Mutating a nanobody against an Imm1 family immunity protein

The target is an Imm1 family immunity protein from Umezawaea.

Target sequence: MVALNAWYGDELISLHGADDLNVLLDRMTREHAGAQAPPLLQISRRERGSWAILHIGLNHDRGVVGHTDKSGAVLSTDGTAPTGPQLTYDHRGEPHPMPSNAEVPAANVRQAAHDFLQANGARPTCVRWQVTVSPAD

Starting nanobody, numbered sequentially along the chain: EVQLVESGGGLVQTGDSLRLSCAASGSTIRFSHIAWFRQAPGKQRELVARVIASSKAYYADFAKVRFTISRDTAKQTVYLQMSSLRPEDTAVYYCAVVYRMRLYWGQGTQVTVSS

A model of the two together, with the target as the first chain:
């Protein structure tokens, strides 16, 4: 059963389970090692009844994850104040600024993707979240 | 920024059709996720229909046969065509889009279906 749709840039990829997800996450890490602005992968459930979206960015041993549903959008946080320079990820060719505290260990980002798959799009609990407000550019 | 304005709601009779519109303002915007939700009095907001990027549309069971989501990219407008309306379709209908990882809502348009 195909469980997720993933948008990697403009490429639509069907993910049939955890193995496919790992292959895609590994590919993303490999293809963009050292990139100025690592890409944001966009993942949604294919099954009906769910309107939730997970965004994944990986940057070496760190990354970001965003969860959007009808209640709003949240972004990962390491729990500290966002006092550093903004981070930048590439969302389908457009730079997407992130607060400096959005990056968490890549292992946690990968786990969030798997939890999203297994929990039918529910917000993963393995990551701390901050509320996403209007982008302050 | 993105602003959404719904229109096309109103009072209609059972069996009537309505087309809801959701106009987006801003420069060129590529919507990656477009959805219609509705909220009846005393109920939670529920998904009616969605389109994610170039994928096929998804519809809730109650909407699958009677409603159609579409878009006109030249006008930056999203539509919900509703047919065979019933009193249980009475709700405020909201357009929602995801742009740059942010969720934007319109203010909603009231649809009231009388017996």

Every structure and binding outcome here comes from prediction, not from measurement.

The first variant, H33N, replaces a CDR1 histidine that hydrogen-bonds to the target's Gln42 and rests against both Gln42 and Ile53. As a result of H33N, predicted affinity increases greatly, and this becomes the parent sequence. Asn33 keeps the hydrogen bond and the Ile53 contact, while binder Ala96 gains contact with target Trp51. A smaller polar side chain may simply fit better here.

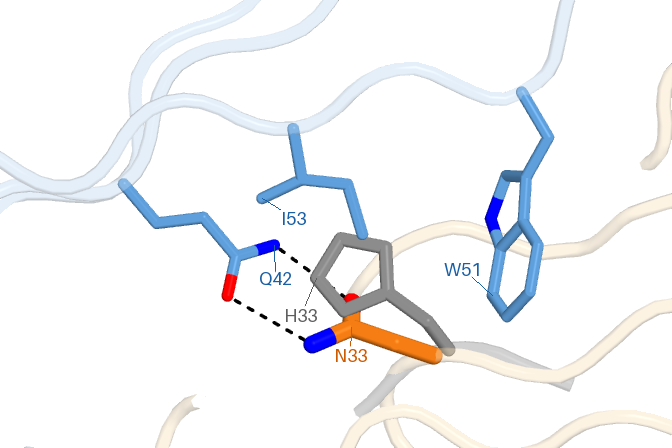
H33N beside target Gln42, Trp51 and Ile53, with the old side chain gray, the new one orange and target residues blue. Only one of the repeated predictions is pictured each time, with dashes for its possible hydrogen bonds; the discussion ignores those that don't recur across predictions.

In R30G+R50G+R100D+M101Q, the outgoing Arg30 lies near target Arg92, Arg50 and Arg100 hydrogen-bond to the target backbone, and Met101 touches target His55, His96 and Met98. For binding to the target, the combination is predicted to be highly detrimental. No reliable pose emerges, so the loss of those backbone bonds is only a possible cause.

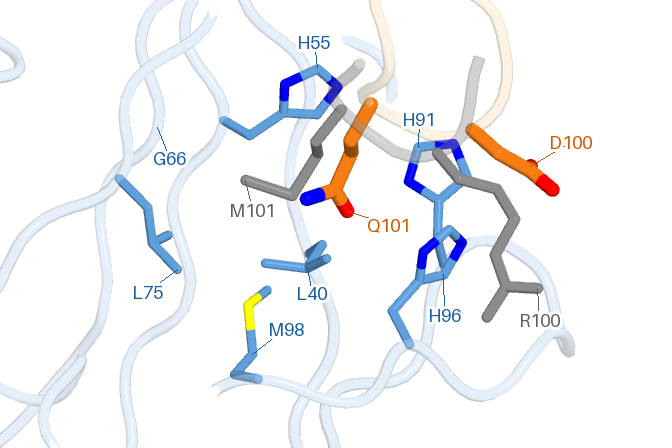
R100D and M101Q with target His55, His96 and Met98.

M101L+R102Q changes the same CDR3 methionine and its neighbor, which hydrogen-bonds to target Ser134. Our calculations indicate that the pair favors complex formation, and both mutations are kept. Leu101 holds on to target His55 and His96, while Gln102 bonds to target Thr132 as well as Ser134. These added bonds may help, though neither mutation is tested alone.

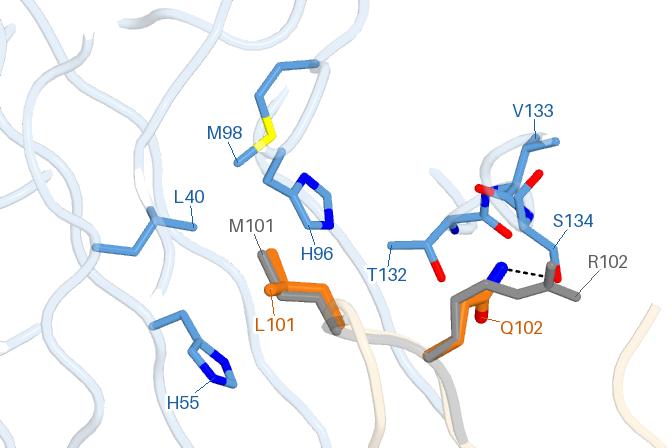
M101L+R102Q with target His55, His96, Thr132 and Ser134.

R30W+S55A+Y99E+L103T alters Arg30, now salt-bridged to target Glu94; Ser55, against target Trp7; Tyr99, grazing Glu94; and Leu103, against target Trp51, Lys70 and Gly72. In the model, this variant looks like a much worse binder than the parent sequence. Trp30 meets target Arg92, but Ala55 and Thr103 make only glancing contacts and Glu99 no lasting one. Lost packing and a more negative charge near Glu94 are plausible causes.

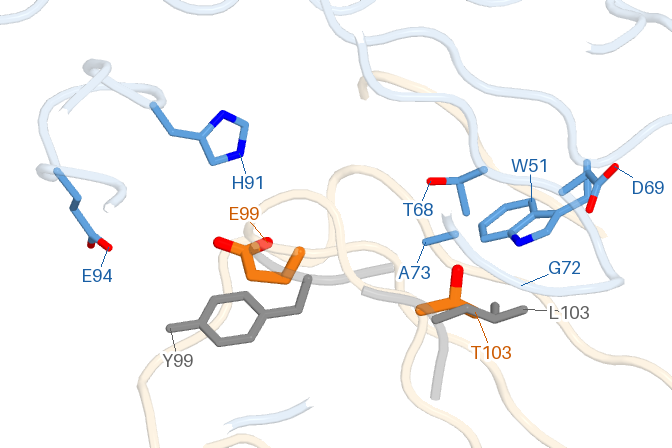
Y99E and L103T with target Trp51, Gly72 and Glu94.

T28G+S32Y+A53G+Y58K spans CDR1 and CDR2. Thr28 has no stable partner, Ser32 bonds to target Arg92, Ala53 touches target Trp7, and Tyr58 engages target Arg48 and Gly49. As a result of these mutations, computed affinity increases, and all four join the parent sequence. Tyr32 both bonds to and lies against Arg92, and binder Tyr99 gains a bond to target Glu94, while the other new residues contribute little contact. The aromatic ring may suit the arginine's flat guanidinium group, but its effect is not isolated.

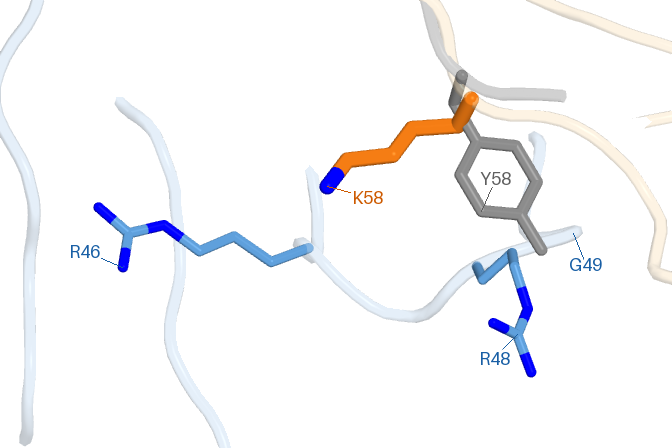
Y58K with target Arg46, Arg48 and Gly49.

N33I+R50Y+S55W+Q102H replaces the partners of target Gln42 and Trp7, along with Arg50, which bonds to the backbone of target Arg45, Glu47 and Ser50, and Gln102, now bonded to that of target Val133. For binding, the set is predicted to be detrimental. Trp55 and His102 add contacts, but Ile33 cannot bond to Gln42, and Tyr50 trades the backbone bonds for a bond to target Ser44. The polar losses may outweigh the extra packing.

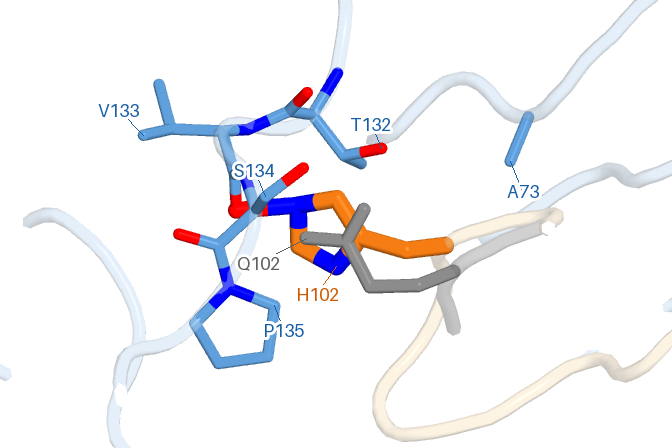
Q102H with target Thr132, Val133, Ser134 and Pro135.

S55R changes only the CDR2 serine resting on target Trp7. Our calculations indicate that it strongly disfavors complex formation. Arg55 reaches target Asn5, Trp7 and Leu12 but brings its charge close to target Arg46, so repulsion may override the broader contact.

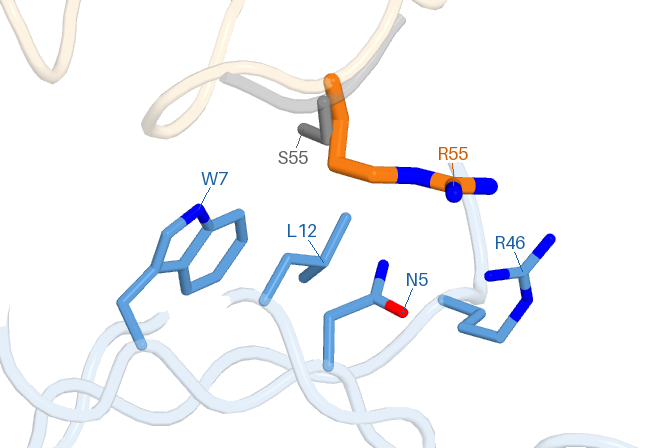
S55R with target Asn5, Trp7, Leu12 and Arg46.

I34L+S55F+Y59E+Y104R changes that serine and three residues that only brush the target, at its Trp51, its Arg48 and Gly49, and its Pro135, respectively. The modelled variant looks like a far worse binder than the parent sequence. Phe55 loses Trp7, and the others gain no firm contact. The loss at Trp7 could contribute, as could a lost bond between binder Arg50 and target Ser50.

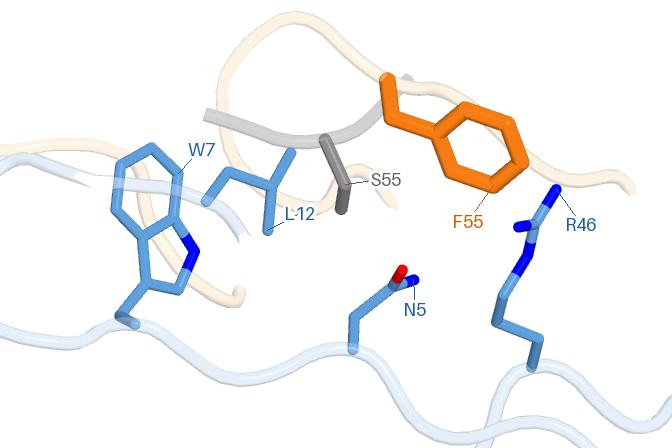
S55F with target Asn5, Trp7, Leu12 and Arg46.

R50E+I52W+G53Y+Y99R replaces the backbone-binding Arg50; Ile52, nestled among target Trp7, Ser44, Trp51 and Ile53; Gly53, close to Trp7; and Tyr99, bonded to target Glu94. As a result, predicted affinity decreases sharply. Tyr53 meets Trp7 and Arg99 pairs with Glu94, but Glu50 bonds only to Trp51, and Trp52 lies on target Asn5 and Leu12 instead. The gains probably cannot replace the original CDR2 fit.

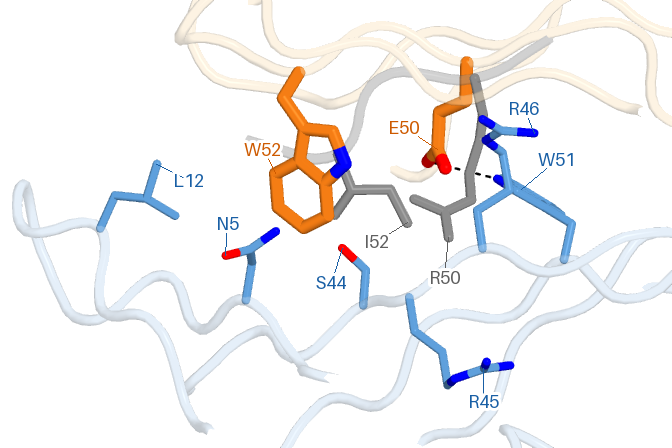
R50E and I52W with target Asn5, Leu12, Arg45 and Trp51, the old binder superimposed on the new pose.

R30Y+I52K+V98W+Y99N alters two partners of target Glu94, the enclosed Ile52, and Val98, which sits against target Trp51, Ile53 and Thr68. For binding, this set is expected to be severely detrimental. There is no dependable pose to explain why, although a charge and a bulky ring would plausibly disrupt the largely nonpolar patch around Trp51.

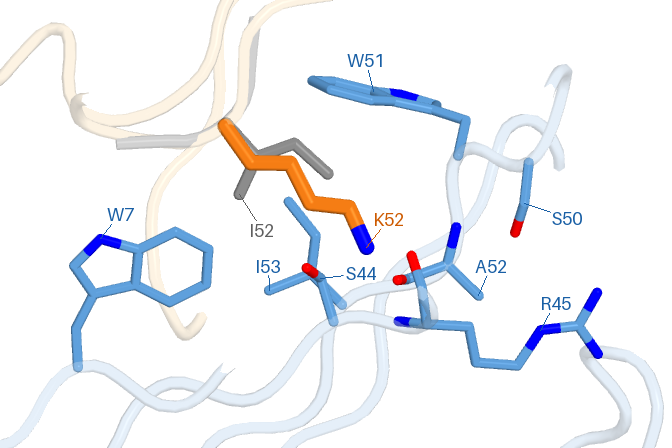
I52K with target Trp7, Ser44, Trp51 and Ile53, the variant superimposed on the parent's pose.

S55G removes the serine side chain that lies against target Trp7. Our calculations indicate that this strongly disfavors complex formation. Gly55 makes no lasting contact, and binder Ile52 and Ser54 also let go of Trp7, suggesting that serine helps hold the loop in shape.

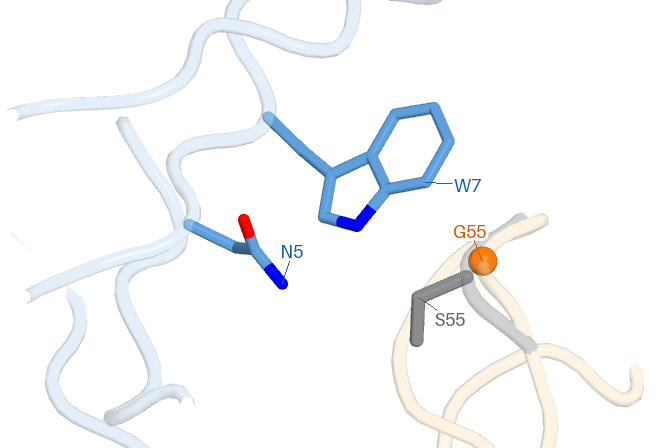
S55G with target Asn5 and Trp7.

R30N+S55G repeats that mutation and also replaces the CDR1 arginine paired with target Glu94. By prediction, the variant looks like a much worse binder than the parent sequence. Asn30 only skims target Arg92, Gly55 is again disengaged, and binder Ile52 loses most of its packing. S55G alone could account for the result.

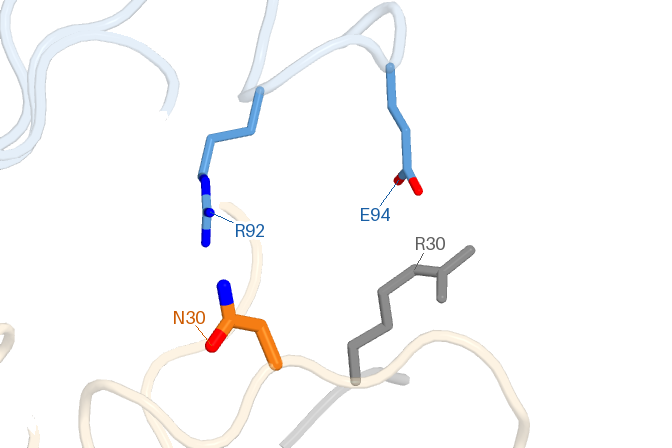
R30N with target Arg92 and Glu94.

I34A+I52G+S54F+K58R changes the well-packed Ile52; Ser54, which bonds to target Trp7; and Ile34 and Lys58, which lightly touch target Trp51 and Arg46, respectively. As a result, computed affinity decreases steeply. Gly52 retains almost no contact, Phe54 lies on Trp7 without the bond, and Arg58 bonds to the Arg46 backbone while approaching its like charge. The gap left at position 52 is a likely contributor.

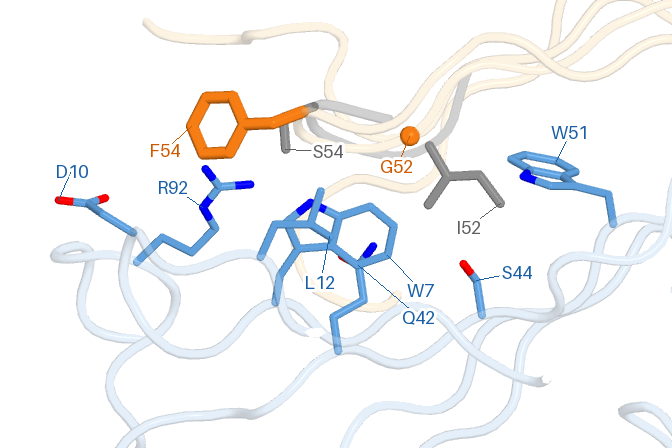
I52G and S54F with target Trp7, Ser44 and Trp51.

I34A alone trims the CDR1 residue at the edge of target Trp51. For binding, it is predicted to be about neutral, and the parent sequence stays unchanged. Ala34 still grazes Trp51, which suggests that the previous variant suffers mainly from its other mutations.

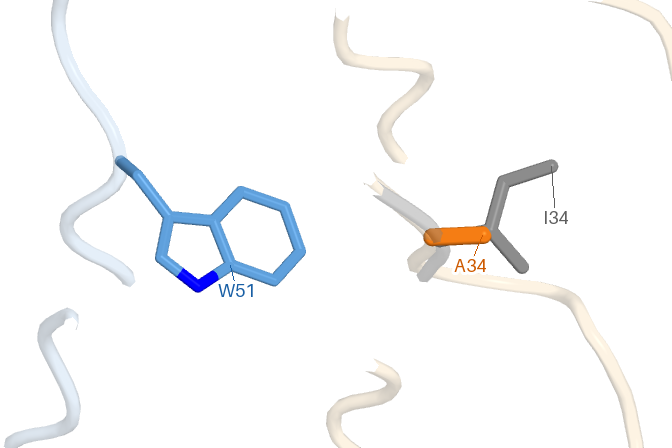
I34A with target Trp51.

N33H+A35G+I52V+Y99H restores histidine in place of the asparagine bonded to target Gln42, shortens two residues touching target Trp51, and replaces the tyrosine bonded to target Glu94. Our calculations indicate that it strongly disfavors complex formation. His33 bonds to the Trp51 backbone instead, Gly35 scarcely reaches the target, Val52 keeps only target Trp7, and His99 has no stable partner. Looser packing and the reversal of H33N may both matter.

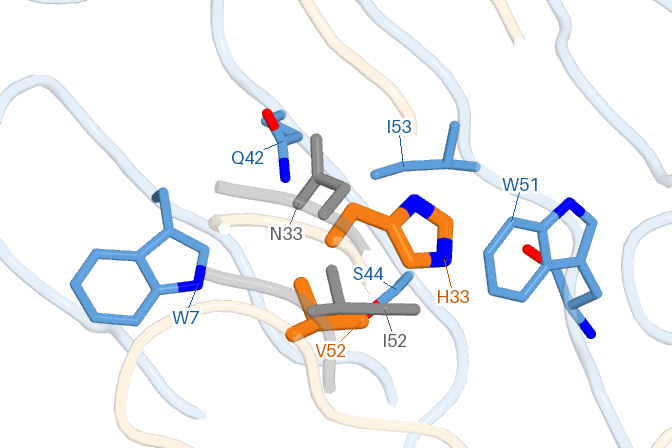
N33H and I52V with target Trp7, Gln42, Trp51 and Ile53.

The best design overall carries T28G+S32Y+H33N+A53G+Y58K+M101L+R102Q. Its interface is modelled with confidence, and it is predicted to bind far better than the starting nanobody.

Final sequence: EVQLVESGGGLVQTGDSLRLSCAASGSGIRFYNIAWFRQAPGKQRELVARVIGSSKAKYADFAKVRFTISRDTAKQTVYLQMSSLRPEDTAVYYCAVVYRLQLYWGQGTQVTVSS

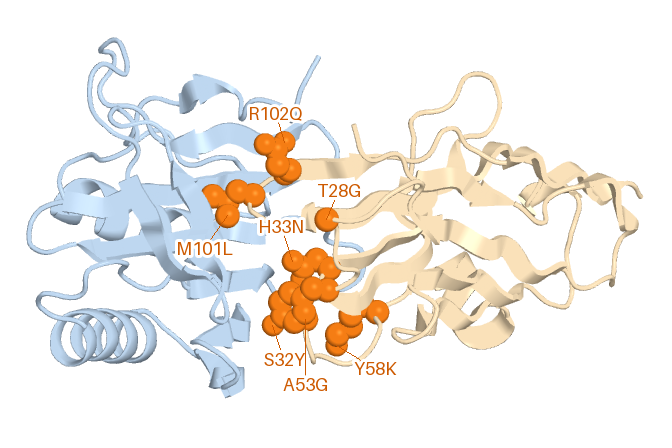
The final complex, with the target pale blue, the binder pale orange and side chains that differ from the start as orange spheres.

The predictions favor a binder that covers target Trp51 and Ile53 with modest nonpolar side chains, notably Ile52 and Val98, with Ala35 and framework Phe37 also against Trp51. Beside these, they favor a small polar Asn33 for target Gln42, the only gain traced to a single mutation, and Arg50 to donate hydrogen bonds to the target backbone. Serines at binder positions 54 and 55 suit target Trp7.

The favored design also meets target Arg92 with the aromatic Tyr32, and target Glu94 with the positive or hydrogen-bonding Arg30, Tyr99 and Arg100. Its Leu101 rests on target His55, Gln102 bonds to the backbone of target Val133, and Asp61 pairs with target Arg48.

Binder position 34 tolerates alanine, but the predictions argue directly against arginine or glycine at 55. Less certainly, because the mutations come in groups, they argue against replacing Arg50 or Ile52, enlarging Val98, or placing acidic side chains near target Glu94.